Substitutions in a nanobody directed against a Micavibrio toxin

The target was a toxin, or possibly one domain of it, from an unclassified Micavibrio: MSENYQIEFSARAEKDFKSIQRYTLKTYGEKQVWIYTGMLKEDLRKLEENPKLYGHVRPDIPQIYRAYKIGEHSLIYRIEDQTVYLIAILHGSMDFTSQLKT

The starting binder was this nanobody, numbered sequentially along its chain: QVQLVESGGGLVRPGGSLRLSCAASGSISRYSNVGWYRQAPGKQRELVARIIVGGIIMYADSVKGRFTISRDNAKNAVYLQMNSLKPEDTAVYYCNARKSGDPSENYWGQGTQVTVSS

Here is the predicted structure of the unmutated complex.
Amino acid sequence: MSENYQIEFSARAEKDFKSIQRYTLKTYGEKQVWIYTGMLKEDLRKLEENPKLYGHVRPDIPQIYRAYKIGEHSLIYRIEDQTVYLIAILHGSMDFTSQLKT
Amino acid sequence: QVQLVESGGGLVRPGGSLRLSCAASGSISRYSNVGWYRQAPGKQRELVARIIVGGIIMYADSVKGRFTISRDNAKNAVYLQMNSLKPEDTAVYYCNARKSGDPSENYWGQGTQVTVSS
């Protein structure tokens, strides 16, 4: 079962990631930014290979979305055809329901 | 809104190297997603390498360790350094640039032929 999914970022998810990188750099320094970015790269490869295996649905968000935990954040995504569409990167302390309303 | 033109393809022997260039007609820095794809005759187009948000670089498994993608926003260019070339790397190589969250901003070049043969 070889499924080659393509990762796409929404504008919001791109903004979320850039914000996390800026905060990490300011608070913990360049080495921690590199570590977090490497973690994200590895997790994106897992989602490319099997996005239904690694992430999970949550009761506090619509069932079309899945969540994958990375550090203190969660990658929120949906699967559409052969695309994993990242819609947000949320800190675990956030109200996911309110964050994912249009 | 941007034109992409690939160059640097050609005929090379197995084990050789080539460097592909993709010149953009406008500011490439507007596109957080740039990449190289390839298509061999009778096959579907496949990803080779891409640079995405945050500077994360992703490679197809078949080229990992042999190919290196880079971008130079000041020169409006994207590059693909191809080392240790194999006959299975023979294909037309396409440059792609796109903007996150905007499917109307997804641009392709015309392609450049790479042939790896004795």
């Amino acid at each position: 079962m070889s499924e080659n999914y393509q990762i796409e970022f929404s504008a919001r998810a791109e903004k979320d990631f850039k914000s996390i990188q800026r905060y990490t750099l300011k608070t913990y320094g360049e080495k921690q930014v590199w570590i977090y970015t490497g973690m994200l790269k590895e997790d994106l490869r897992k989602l490319e290979e099997n996005p239904k295996l690694y992430g999970h649905v949550r009761p506090d968000i619509p069932q079309i979305y899945r969540a994958y935990k990375i550090g203190e954040h969660s990658l929120i995504y949906r699967i559409e055809d052969q695309t994993v569409y990242l819609i947000a990167i949320l800190h675990g302390s956030m109200d996911f329901t309110s964050q994912l309303k249009t | 809104q941007v034109q992409l033109v690939e160059s640097g393809g050609g005929l090379v022997r197995p084990g050789g190297s080539l460097r592909l260039s993709c010149a953009a007609s406008g500011s490439i820095s507007r596109y957080s997603n740039v990449g190289w794809y390839r298509q061999a005759p009778g096959k579907q187009r496949e990803l080779v390498a891409r640079i995405i948000v945050g500077g994360i670089i992703m490679y197809a498994d078949s080229v990992k360790g042999r190919f290196t993608i880079s971008r130079d926003n000041a020169k409006n260019a994207v590059y693909l350094q191809m080392n240790s070339l194999k006959p299975e790397d023979t294909a037309v190589y396409y440059c792609n640039a796109r903007k996150s969250g905007d499917p109307s901003e997804n641009y392709w070049g015309q392609g450049t032929q790479v042939t790896v043969s004795s």

None of these binders was made or tested, and all structures and binding effects are computed predictions.

Trial 1. Met58Lys/Ser100His altered two loops of the starting binder. Met58, in CDR2, had rested against the target's Leu44 and Glu48, and Ser100, in CDR3, against its Phe9 and Glu14. The predicted outcome was a large destabilization of the complex. The variant could not be placed reliably on the target. Either the new charge or the bulkier ring might have been responsible.

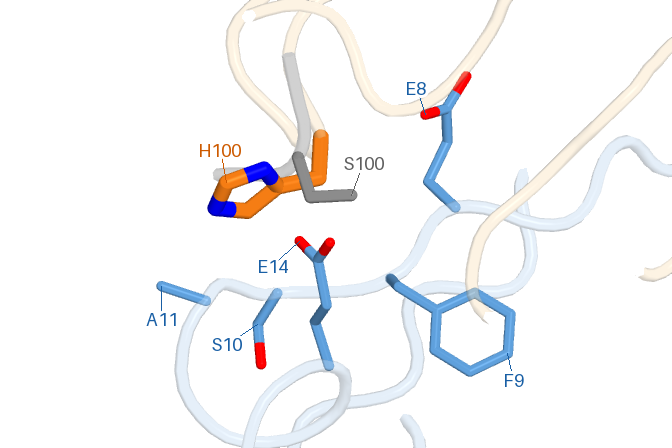
Ser100His near target Phe9 and Glu14, with the old side chain in gray, the new one in orange and target residues in blue. Throughout, dashed lines are the polar contacts of just the one model drawn; only those that persist from model to model count as bonds in the text.

Trial 2. Arg98Leu/Ser100Gln changed two CDR3 residues: Arg98, which formed a salt bridge with the target's Glu8, and Ser100, beside its Phe9 and Glu14. With both substitutions, the complex was expected to be far less stable. No dependable binding arrangement emerged. Leucine cannot form a salt bridge, and glutamine needs more room than serine, but their effects could not be separated.

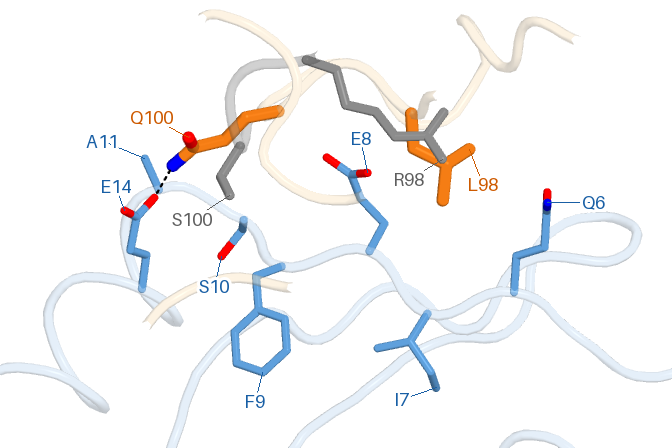
Arg98Leu and Ser100Gln near target Glu8, Phe9 and Glu14.

Trial 3. Met58Lys alone replaced the methionine lying against Leu44 and Glu48 on a target helix. Swapping in lysine left a much weaker predicted binder, with no well-defined position on the target. This substitution was therefore sufficient for a loss like that in trial 1. Although lysine might have paired with Glu48, the nonpolar contact with Leu44 probably mattered more.

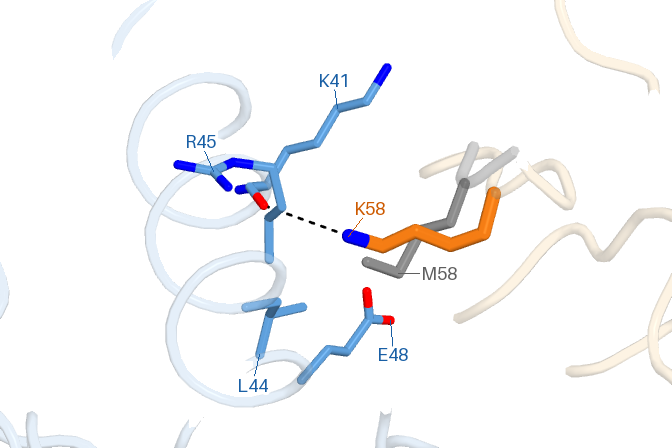
Met58Lys near target Lys41, Leu44, Arg45 and Glu48.

Trial 4. Arg98Lys exchanged one basic residue for another at the salt bridge to the target's Glu8. The substitution was predicted to make the nanobody bind better, and the variant became the current lead. Lys98 kept the salt bridge, showing that either positive side chain could serve this acidic partner. The contacts did not explain the gain.

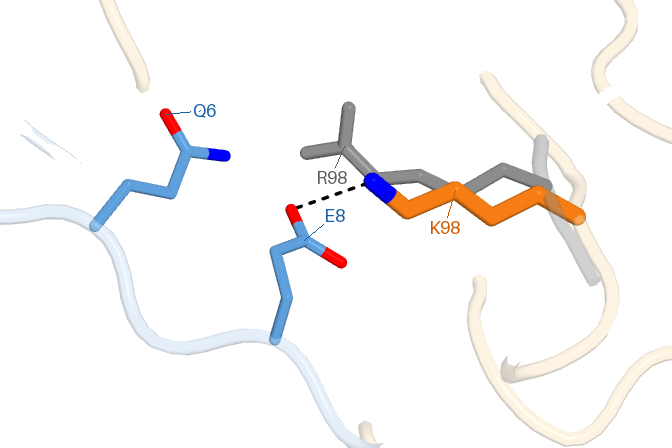
Arg98Lys near target Gln6 and Glu8.

Trial 5. Ile56Thr changed a CDR2 residue that nestled among the target's helical residues Phe17, Thr37, Leu40 and Lys41. Relative to the current lead, it seemed in the prediction to disfavor complex formation strongly. The binder's placement became uncertain. Threonine is branched like isoleucine but smaller and polar, so it probably filled this largely hydrophobic site poorly.

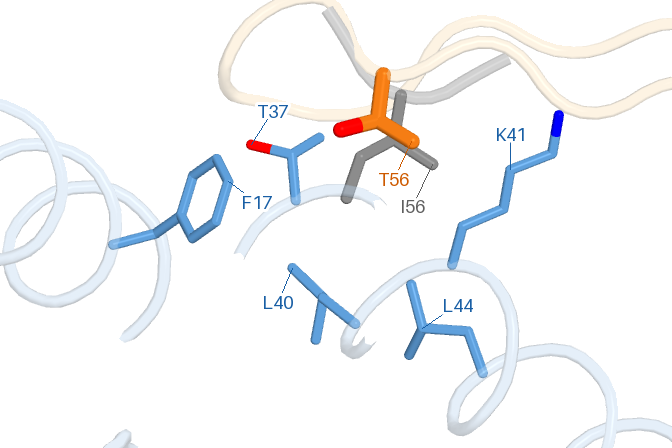
Ile56Thr near target Phe17, Thr37, Leu40 and Lys41.

Trial 6. Ser32Asp/Ser100Arg replaced two serines, in CDR1 and CDR3, that each hydrogen-bonded to the target's Glu14. Ser100 also touched the target's Phe9. Predicted binding strength was far lower than for the current lead, and no credible complex was obtained. Aspartate may have repelled Glu14, while arginine, despite its complementary charge, may have been too large.

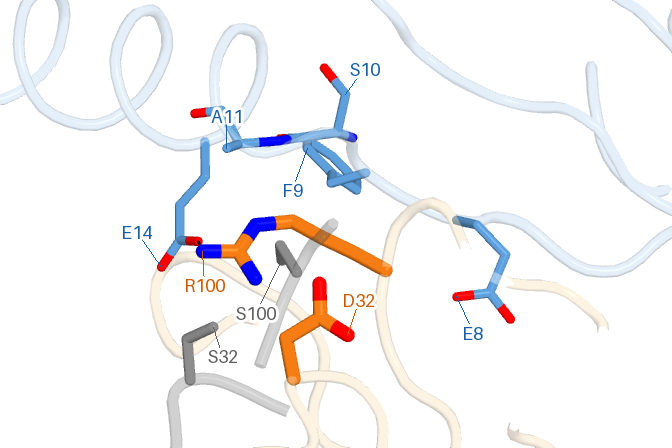
Ser32Asp and Ser100Arg near target Phe9 and Glu14.

Trial 7. Gly55Asp/Lys98Arg added a side chain at CDR2 position 55, which had made no consistent target contact, and restored arginine at the salt bridge to the target's Glu8. The computed outcome was a stabilized complex, and this variant became the current lead. Asp55 formed a hydrogen bond with the target's Gln21, and Arg98 maintained the salt bridge. Binder Val53 lost contact with target Lys18, as did binder Ile56 with target Thr37. Since only Asp55 now differed from the starting sequence, its new bond was a plausible source of the gain.

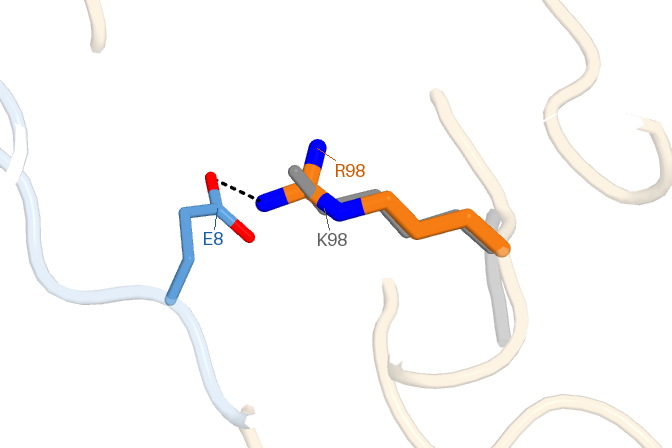
Lys98Arg near target Glu8.

Trial 8. Ile52Leu moved the branch point of a CDR2 side chain that lay against the target's Phe9. With leucine in place, the modelled complex was much less stable. Leu52 still touched Phe9, and binder Val53 regained target Lys18. However, the hydrogen bond from binder Asp55 to target Gln21 disappeared, along with a backbone hydrogen bond between binder Gly101 and Phe9. The altered shape may have shifted the binder enough to break both.

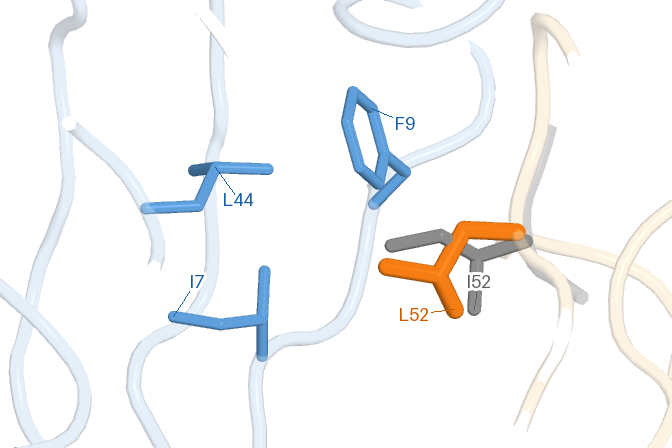
Ile52Leu near target Ile7, Phe9 and Leu44.

Trial 9. Ile52His put an imidazole ring in place of the same isoleucine next to the target's Phe9. The exchange gave a far weaker predicted binder whose orientation remained unresolved. A flat, polar ring probably could not reproduce the fit of isoleucine against this hydrophobic surface.

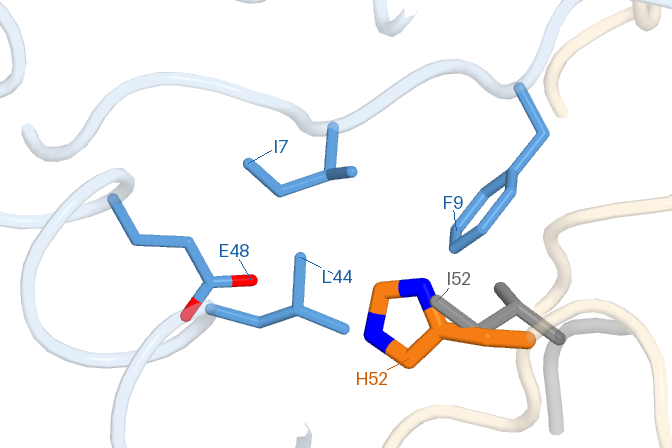
Ile52His near target Ile7, Phe9, Leu44 and Glu48.

Trial 10. Asn33Tyr/Gly101Gln enlarged two residues. Asn33, in CDR1, had only grazed the target's Glu14, whereas Gly101, in CDR3, shared a backbone hydrogen bond with its Phe9. The pair was predicted to make the nanobody bind much worse, and no trustworthy placement was found. A side chain at 101 might have hindered the close approach of the backbones, although crowding by tyrosine was also possible.

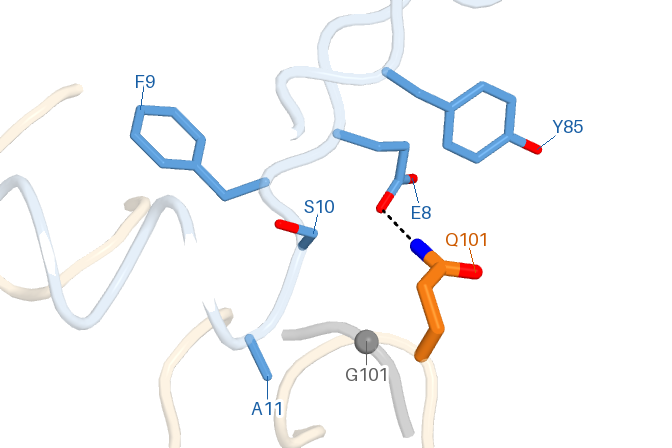
Gly101Gln near target Glu8, Phe9, Ser10 and Ala11.

Trial 11. Ile56Pro replaced the isoleucine that, in the current lead, contacted the target's Phe17, Leu40 and Lys41. By comparison, proline was computed to disfavor complex formation heavily, leaving the binding geometry in doubt. Proline is nonpolar, but it reaches less far and constrains the backbone, so it may have both underfilled the site and distorted CDR2.

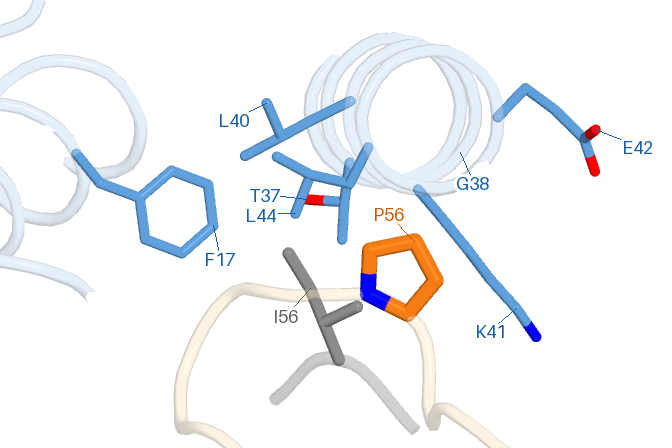
Ile56Pro, overlaid on the earlier design's pose, near target Phe17, Leu40 and Lys41.

Trial 12. Arg50Ile/Ser100Asn changed two polar contacts. Arg50, in CDR2, had hydrogen-bonded to the backbone of the target's Ile7 and formed a salt bridge with its Glu8. Ser100 had touched the target's Phe9 and bonded to its Glu14. Computed binding strength fell far below that of the current lead, with no convincing arrangement of the partners. Isoleucine could supply neither of arginine's interactions, though asparagine may also have contributed.

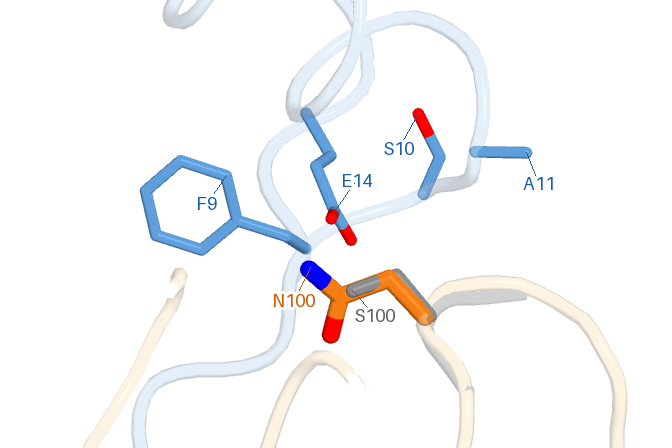
Ser100Asn, overlaid on the earlier design's pose, near target Phe9 and Glu14.

Trial 13. Ile56Phe introduced an aromatic ring where isoleucine met the target's Phe17, Leu40 and Lys41. The predicted result was a severely destabilized complex in which the binder had no assured position. Hydrophobicity alone was apparently insufficient. Together with threonine and proline, phenylalanine suggested that this site selected for size and shape.

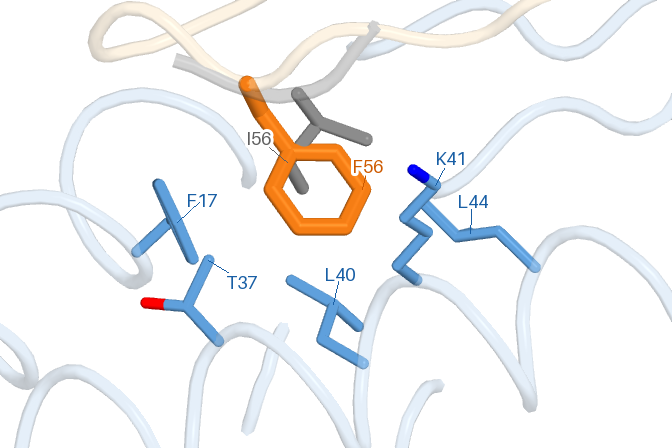
Ile56Phe near target Phe17, Leu40, Lys41 and Leu44.

Trial 14. Ile56Ser/Ser100Gly shortened both the residue against the target's Phe17, Leu40 and Lys41 and the one that touched its Phe9 and bonded to its Glu14. Given these substitutions, the complex was expected to be much less stable. It could not be modelled with confidence. Serine offered little nonpolar surface and glycine had no hydroxyl, so either loss could have mattered.

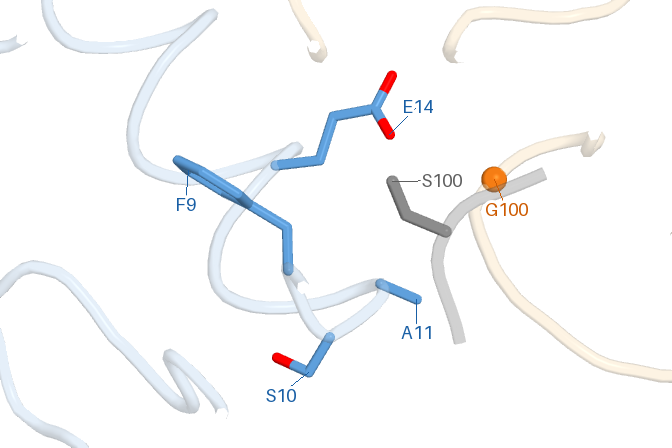
Ser100Gly, overlaid on the earlier design's pose, near target Phe9 and Glu14.

Trial 15. Ile52Val removed a single carbon from the side chain resting on the target's Phe9. Swapping in valine left a much weaker predicted binder with no reliable docking position. Valine preserved the branching of isoleucine but not its reach. Considered alongside leucine and histidine, this implied a closely fitted contact.

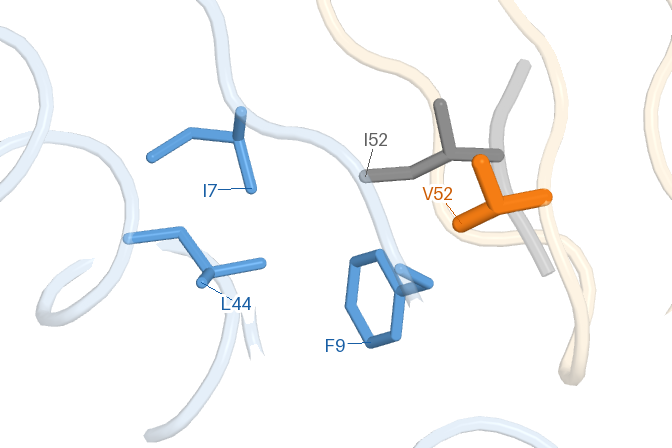
Ile52Val near target Ile7, Phe9 and Leu44.

Trial 16. Arg50Tyr replaced the arginine that engaged the backbone of Ile7 and the carboxylate of Glu8 on a target strand. The substitution was predicted to make binding far worse, and the binder's location became unclear. Tyrosine can donate a hydrogen bond, but it lacks the charge and flexible reach that probably let arginine serve both partners.

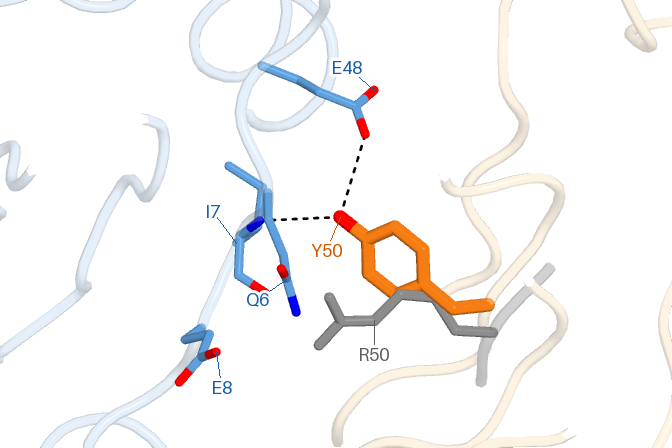
Arg50Tyr near target Gln6, Ile7, Glu8 and Glu48.

Trial 17. Val53Ile/Arg98Lys enlarged a CDR2 residue that touched the target's Phe9, Glu14 and Phe17, and returned lysine to the salt bridge with its Glu8. Relative to the current lead, predicted complex formation seemed essentially unaffected, so neither substitution was carried forward. Ile53 retained valine's contacts and added a backbone hydrogen bond to the target's Lys18, while Lys98 kept the salt bridge. Both conservative changes appeared to be accommodated, although opposing effects could have cancelled.

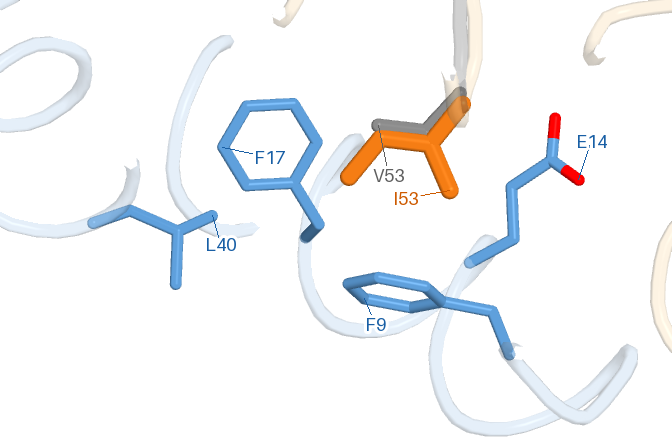
Val53Ile near target Phe9, Glu14, Phe17 and Leu40.

Trial 18. Arg50Lys/Met58Glu changed the arginine bound to the target's Ile7 backbone and Glu8, and the methionine now lying along its Leu44, Arg45 and Glu48. Modelled binding strength was far lower than for the current lead, and no clear binding mode emerged. Lysine kept the charge but lacked arginine's broad hydrogen-bonding group. Glutamate brought a negative charge near Leu44 and Glu48. Either could have caused the loss.

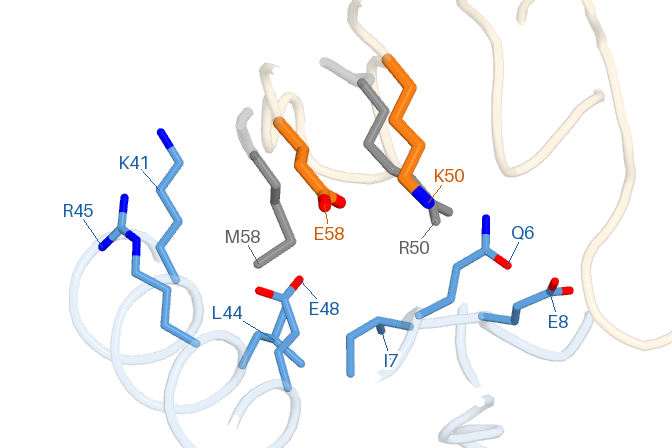
Arg50Lys and Met58Glu near target Ile7, Glu8, Leu44, Arg45 and Glu48.

Trial 19. Met58Trp placed a large ring system where methionine met the target's Leu44, Arg45 and Glu48. The computed outcome was a large destabilization, without a dependable model of the complex. Tryptophan was probably too bulky and rigid. With the lysine result, this suggested a need for a side chain that was both slender and nonpolar.

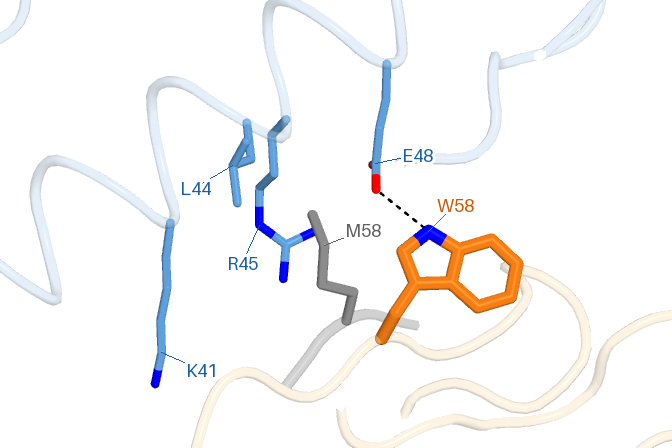
Met58Trp near target Lys41, Leu44, Arg45 and Glu48.

The best design overall was the lead from trial 7: QVQLVESGGGLVRPGGSLRLSCAASGSISRYSNVGWYRQAPGKQRELVARIIVGDIIMYADSVKGRFTISRDNAKNAVYLQMNSLKPEDTAVYYCNARKSGDPSENYWGQGTQVTVSS

Its only net substitution was Gly55Asp. It was predicted to bind far better than the starting nanobody, although confidence in its modelled interface was moderate.

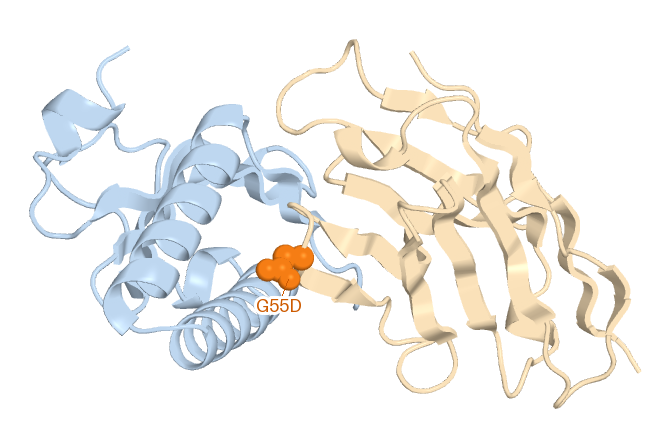
The whole final complex, with the target in pale blue, the binder in pale orange and the Gly55Asp side chain as orange spheres.

The predictions favored a binder with closely fitted nonpolar side chains in CDR2: Ile52 against the target's Phe9, Ile56 against its Phe17, Leu40 and Lys41, and Met58 along its Leu44, Arg45 and Glu48. Binder position 53, over the target's Phe9, Glu14 and Phe17, appeared to accept valine or isoleucine.

Around this core, the predictions favored polar partners. Binder Arg50 engaged the target's Ile7 backbone and Glu8, and either arginine or lysine at 98 also paired with Glu8. Aspartate at 55 reached the target's Gln21. Binder Ser32 and Ser100 bonded to the target's Glu14, and Gly101 to its Phe9 backbone, although these small residues were changed only in pairs, leaving their individual importance uncertain.

The changes to avoid, by these predictions, were charge or bulk at 58, loss of arginine at 50, and departures from isoleucine at 52 or 56, even to side chains as similar as leucine or valine at 52.